Biochemist: The target is the endoribonuclease HigB: MIKSFRHKGLKRFYSSGSTAGIQVDHAKKLRMQLAALDTAISVEDMDIPGFRLHPLKGKDKGRWSIWVNGNWRMTFEFRDGNAYILDYEDYH

The starting binder is a nanobody, numbered sequentially along its chain: DVQLQESGGGLVQAGGSLRLSCAASGSILSIYFLGWWRQAPGKEREFVARIRRSGSTKLADSVKGRFTISIDSAENTLALQMNRLKPEDTAVYYCFALVDDVYWGQGTQVTVSS

How does it sit?

Structural biologist: Every structure and outcome here is computed, with the interface judged from predictions rather than measurements. In CDR3, Phe96, Leu98 and Val102 lie along a target helix bearing Ala35, Ala36 and Thr39, while Asp101 meets the target's Arg31. In CDR1, Tyr32 covers the target's Met32, Ile48 and Pro49, and Phe33 rests on Thr39 and Asp45. CDR2 brings Arg50 and Arg52 to the target's acidic Glu44 and Asp45. The binder's Phe47 and Lys58 contact its partner's Ile41. This design is the first baseline.

Biochemist: The first step combines L98N and D100E. Leu98 rests on the target's Ala35 and Ala36, and Asp100 brushes Arg31 and Met32. Is this a worse binder?

Structural biologist: Yes, it is predicted to bind worse. No reliable pose emerges. A polar amide probably suits the alanines poorly, but the two mutations can't be separated.

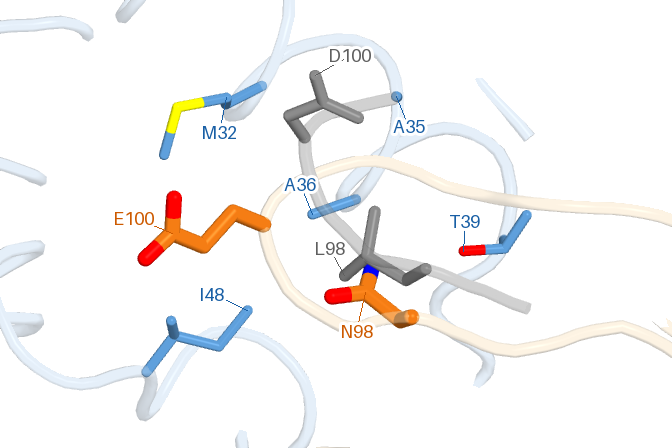
L98N and D100E near the target's Met32, Ala35 and Ala36, with old side chains gray, new ones orange and target residues blue. In every panel, a dashed line is a polar contact in that particular model; the text goes by what most predictions agree on, which may be fewer bonds.

Biochemist: Val102 sits against the target's Ala35 and Thr39. Any binding penalty from V102A?

Structural biologist: None; it's a predicted bonus, and this becomes the baseline. Alanine only grazes those residues. The binder's Trp37 reaches the target's Met1, and Arg52 trades its hydrogen bond to the Glu44 backbone for a salt bridge with Asp45. Less bulk may let the surfaces settle together.

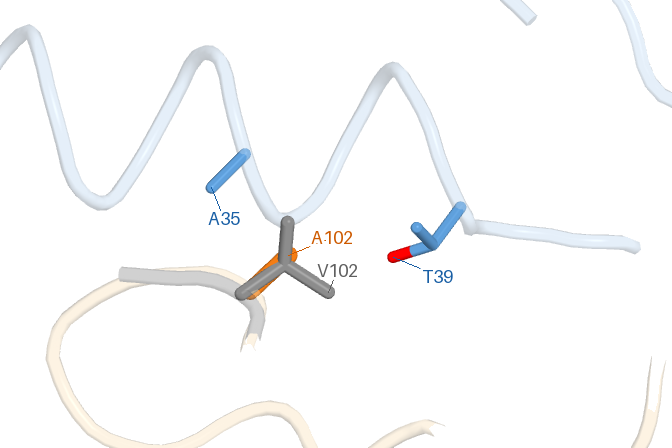
V102A beside the target's Ala35 and Thr39.

Biochemist: Phe96 lies on the target's Thr39, and Asp101 on Arg31. Predict how F96S with D101V affects complex formation.

Structural biologist: It is predicted to be strongly disfavoured. Ser96 has no lasting contact, and Val101 merely skims Ala35. Losing the ring or the negative charge near Arg31 could each be costly.

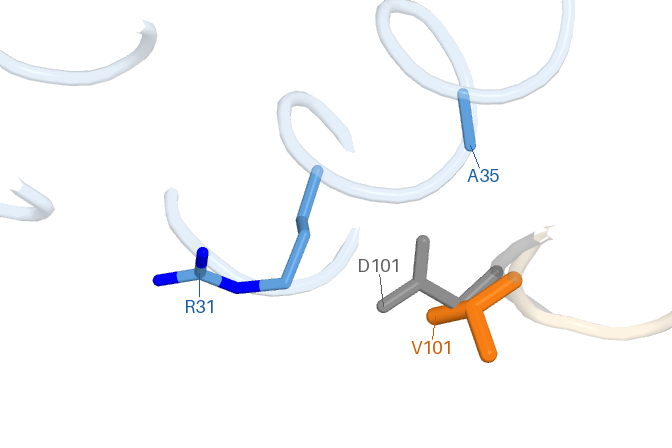
D101V with the target's Arg31 and Ala35.

Biochemist: What's the outcome of L98V alone, shortening the leucine on the target's Ala35 and Ala36?

Structural biologist: A large reduction in predicted binding. The pose shifts and Val98 meets Met32 instead. The binder's Phe33 reaches Ala36 and Asp101 reaches Lys28, while Arg52 leaves Glu44. Valine seems too short to hold the original seating.

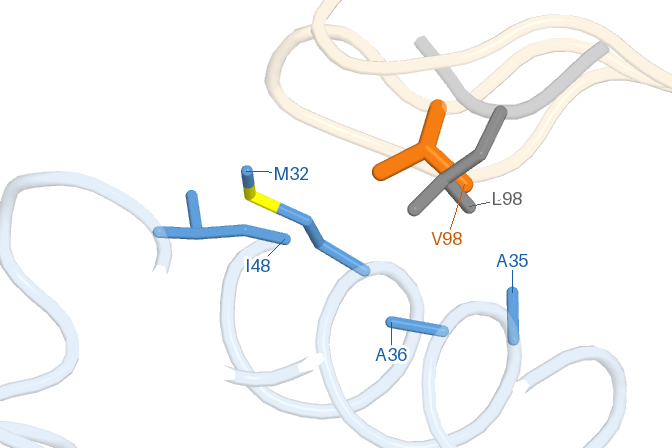
L98V among the target's Met32, Ala35, Ala36 and Ile48.

Biochemist: Phe33 contacts the target's Thr39 and Asp45, and Ala102 grazes Ala35 and Thr39. Do F33W and A102V make a worse binder?

Structural biologist: Yes, predicted binding is weaker. Trp33 lies on Ala36 and Asp45, Val102 regains its old contacts, and Phe96 loses Thr39. Arg52 returns to hydrogen bonding with the Glu44 backbone. Restoring valine undoes an earlier gain, so tryptophan's share is unclear.

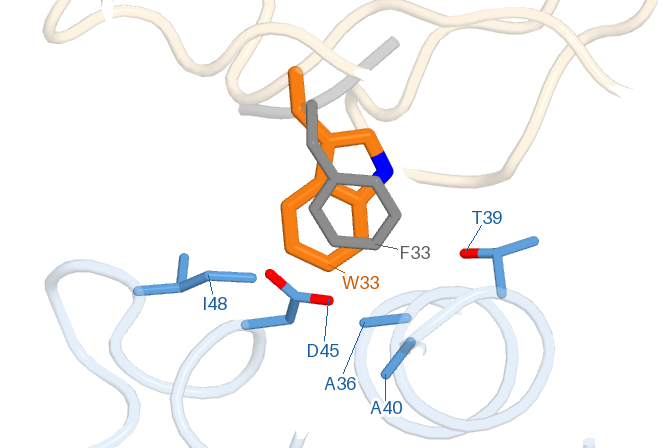
F33W near the target's Ala36, Thr39 and Asp45.

Biochemist: Asp100 only brushes the target's Met32. Any penalty from D100I?

Structural biologist: Yes, a heavy predicted penalty, with no dependable pose. So light a contact doesn't explain that. Aspartate may support the CDR3 loop's shape or complement the target's nearby Lys28.

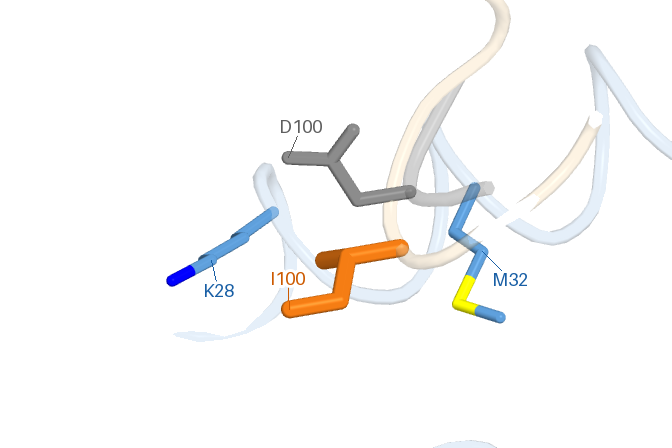
D100I with the target's Lys28 and Met32.

Biochemist: Leu98 covers the target's two alanines, and Ala102 lightly meets Ala35 and Thr39. What do L98I and A102G do to complex formation?

Structural biologist: They are predicted to leave it essentially unaffected, so the baseline stays. Ile98 keeps both alanines, Gly102 grazes just Ala35, and Phe33 adds Ala36. Isoleucine apparently retains the reach that valine lacks.

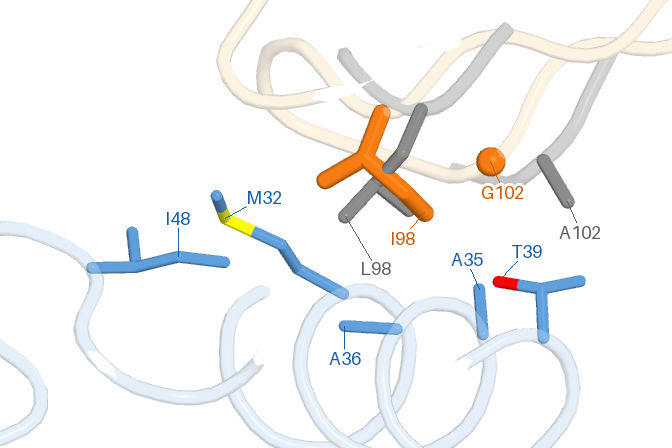
L98I and A102G along the target's Ala35, Ala36 and Thr39.

Biochemist: Leu98 is still on the target's Ala35 and Ala36, and its neighbour Val99 skims Met32. What's the outcome of L98F with V99L?

Structural biologist: A predicted improvement, and both carry forward. Phe98 keeps the alanines and extends to Met32 and Ile48, while Leu99 remains marginal. Phe33 gains Ala40 and Arg50 lies closer along Asp45, though Tyr32 gives up Met32 and Asp101 gives up Arg31. The ring plausibly fills a hydrophobic hollow above the small alanines, but this step doesn't isolate it.

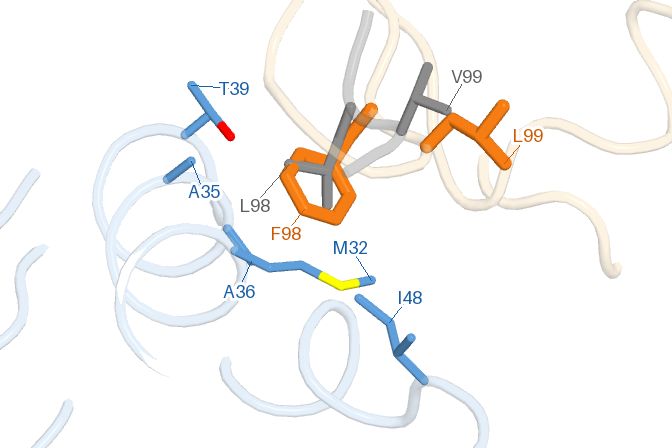
L98F and V99L with the target's Met32, Ala35, Ala36 and Ile48.

Biochemist: Arg52 now hydrogen bonds to the target's Ser42, lies along Glu44 and forms a salt bridge with Asp45. Is the binder worse after R52L?

Structural biologist: No, it is predicted to bind about the same, and arginine stays. Leu52 still rests on Glu44 and Asp45. The binder's Ser56 gains a hydrogen bond to Glu44, while Phe33 loses Ala40. The retained packing and new bond may offset the missing charge.

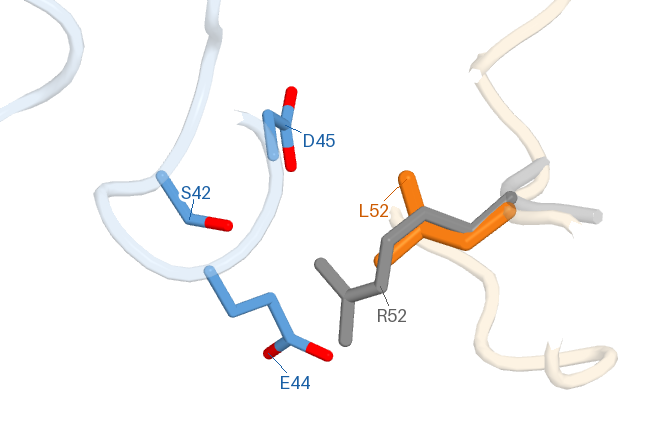
R52L beside the target's Ser42, Glu44 and Asp45.

Biochemist: Thr57 in CDR2 has no regular contact with the target. Any penalty from T57I?

Structural biologist: None predicted, and no bonus either. Isoleucine makes no lasting contact, which probably explains the indifference. The baseline is unchanged.

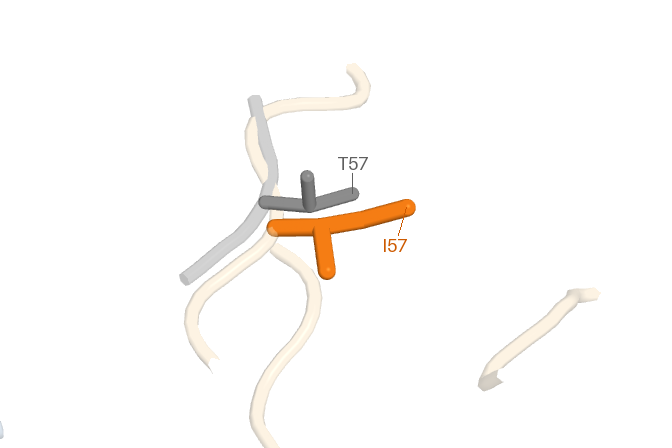
T57I, with no target residue close enough to be drawn.

Biochemist: Tyr32 covers the target's Ile48 and Pro49, and Phe96 covers Thr39. Predict the effect of Y32F with F96G.

Structural biologist: Complex formation is predicted to be strongly disfavoured. Phe32 keeps tyrosine's contacts, but Gly96 no longer reaches the target, and Arg52 loses its bond to Ser42. Suspicion falls on the missing ring at 96, as with serine, although both steps include another mutation.

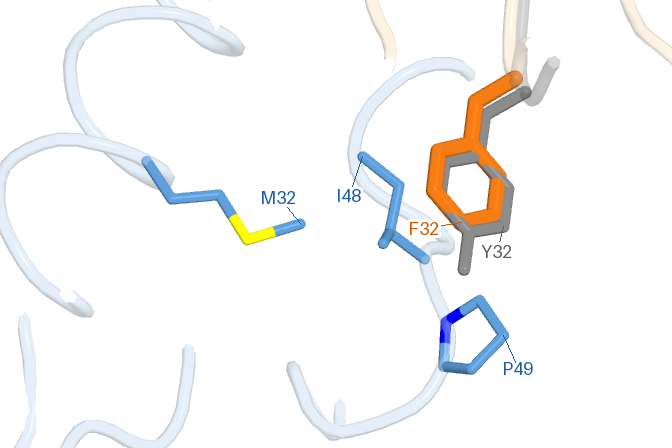
Y32F with the target's Met32, Ile48 and Pro49.

Biochemist: Arg50 hydrogen bonds to the target's Ser42 and forms a salt bridge with Asp45. What's the outcome of R50Y?

Structural biologist: A steep reduction in predicted binding. Tyr50 touches Ile41 and hydrogen bonds to Asp45, and the binder's own Glu44 pairs with the target's Lys3. But Phe33 loses Thr39 and Ala40, and Arg52 loses its packing on Asp45. A neutral ring appears a poor substitute for a positive charge beside that carboxylate.

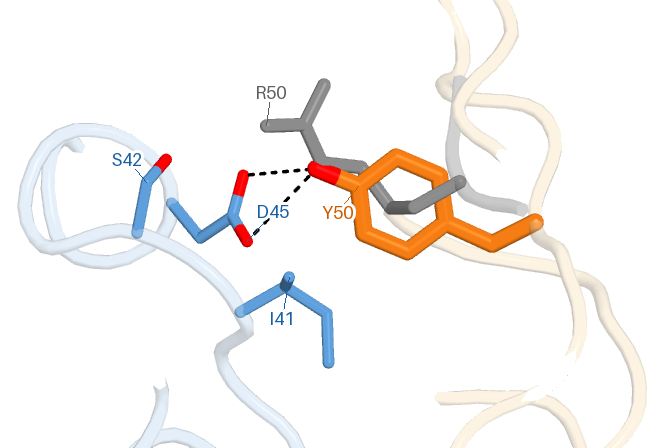
R50Y among the target's Ile41, Ser42 and Asp45.

Biochemist: Phe96 rests on the target's Thr39, while Ala102 grazes it and Ala35. Do F96Y and A102L give a worse binder?

Structural biologist: Yes, it is expected to bind worse. Leu102 presses on Thr39, Tyr96 hardly reaches it, and Phe33 loses Ala40. The leucine may crowd out the ring, or the added hydroxyl may fit badly.

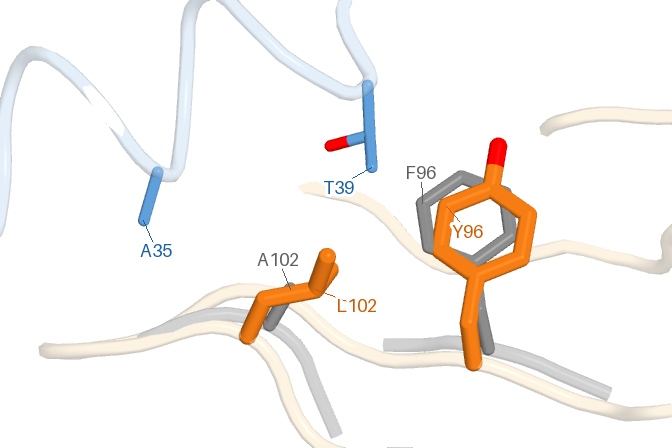
F96Y and A102L beside the target's Ala35 and Thr39.

Biochemist: Back to Asp100 and its light touch on the target's Met32. Any penalty from D100F?

Structural biologist: Yes, a predicted penalty, even though Phe100 makes fuller contact with Met32. As with isoleucine, whatever the small, charged aspartate supplies seems to outweigh hydrophobic bulk.

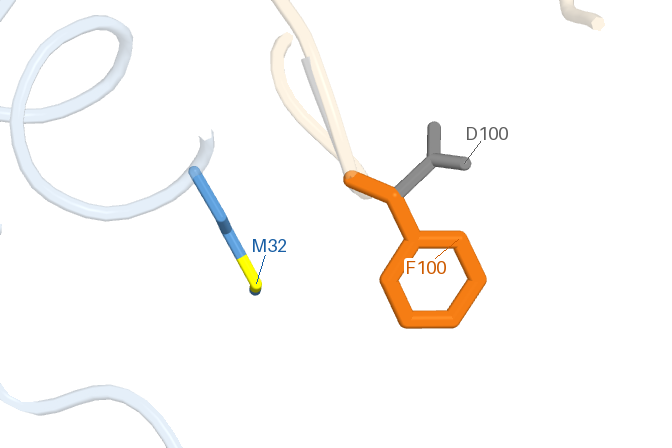
D100F next to the target's Met32.

Biochemist: Phe33 lies on the target's Thr39, Ala40 and Asp45, and Thr57 stays clear of the target. Predict the effect of F33T with T57I.

Structural biologist: Complex formation is predicted to be favoured, and both enter the baseline. Thr33 only skims Asp45, and Ile57 remains out of contact. Arg50 gains a salt bridge with Glu44, and Arg52 exchanges its Ser42 bond for hydrogen bonds to the backbone of Glu44 and Asp47. Since T57I alone is neutral, F33T is the likely cause, perhaps by giving the arginines room.

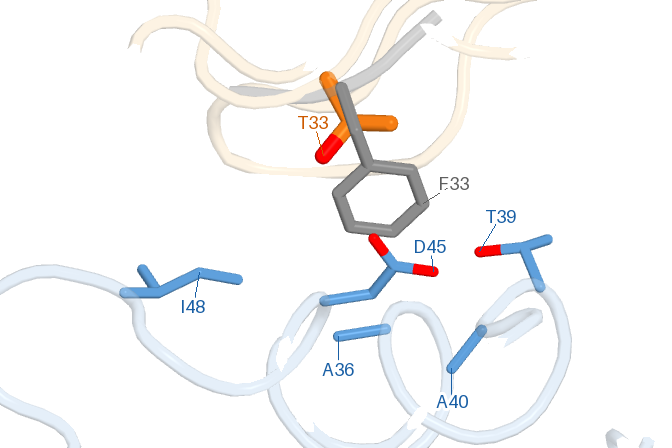
F33T near the target's Thr39, Ala40 and Asp45.

Biochemist: Arg50 now engages the target's Ser42, Glu44 and Asp45, and Ser56 hydrogen bonds to Glu44. What's the outcome of R50L with S56R?

Structural biologist: A large predicted reduction, and no trustworthy pose. An arginine at 56 apparently can't replace the one at 50, and may do harm itself.

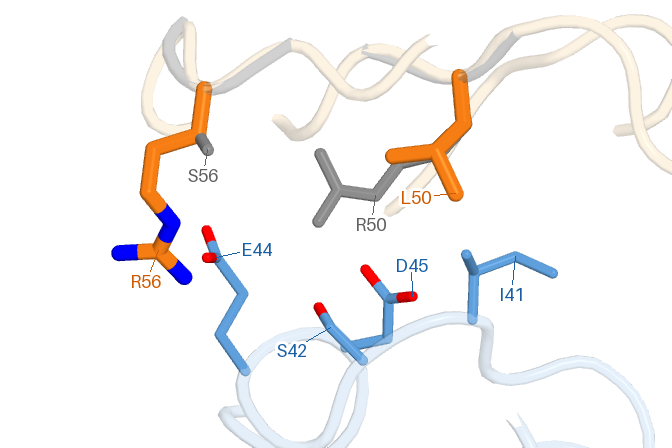
R50L and S56R, laid onto the earlier design's pose, near the target's Ser42, Glu44 and Asp45.

Biochemist: Ser56 has that bond to the target's Glu44, and Asp100 still brushes Met32. Is the binder worse after S56T with D100F?

Structural biologist: Yes, predicted binding is far worse. Thr56 loses the bond, and Phe100 settles on Met32 while Phe98 loses it, so the rings may compete. D100F is unfavourable alone on an earlier baseline, and the lost hydrogen bond may add to the cost.

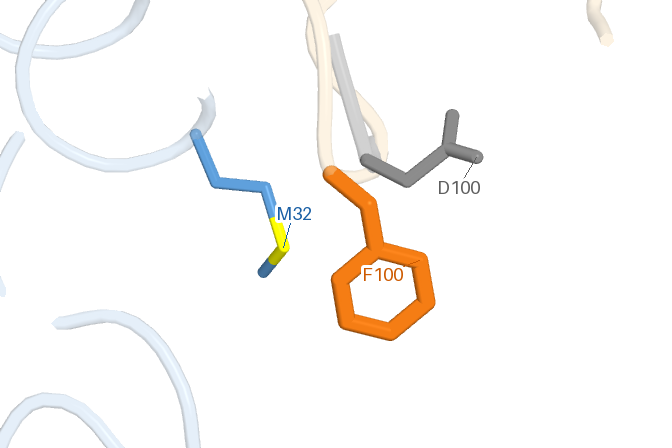
D100F beside the target's Met32.

Biochemist: Which design is best overall?

Structural biologist: The one carrying F33T, T57I, L98F, V99L and V102A. It is predicted to bind far better than the start, with a confidently modelled interface.

Its sequence is: DVQLQESGGGLVQAGGSLRLSCAASGSILSIYTLGWWRQAPGKEREFVARIRRSGSIKLADSVKGRFTISIDSAENTLALQMNRLKPEDTAVYYCFAFLDDAYWGQGTQVTVSS

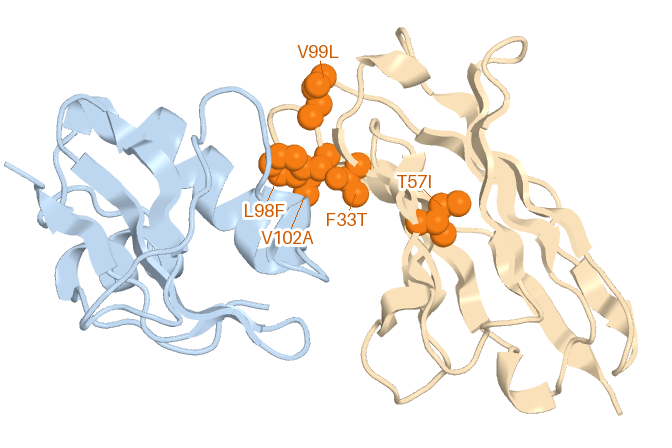
The final complex, with the target pale blue, the binder pale orange and side chains that differ from the start as orange spheres.

Biochemist: So what does this target want from a binder?

Structural biologist: The predictions favour hydrophobic cover for its helix and positive charge for its acidic patch. Binder position 98 needs a nonpolar side chain with reach, and the best design has phenylalanine spanning the target's Met32, Ala35, Ala36 and Ile48. Phe96 covers Thr39, Tyr32 covers Ile48 and Pro49, and Trp37, Phe47 and Lys58 gather around Ile41.

Against the target's Glu44 and Asp45, the binder's Arg50 looks central, supported by Ser56 and by Arg52, which tolerates leucine on an earlier baseline. Small side chains are favoured at 102 and probably at 33, and aspartate at 100 despite its slight contact.

The predictions argue against replacing Arg50, shortening position 98 or putting hydrophobic bulk at 100. Less certainly, since the mutations come in pairs, they also discourage a polar residue at 98, removing the ring at 96 or altering Ser56.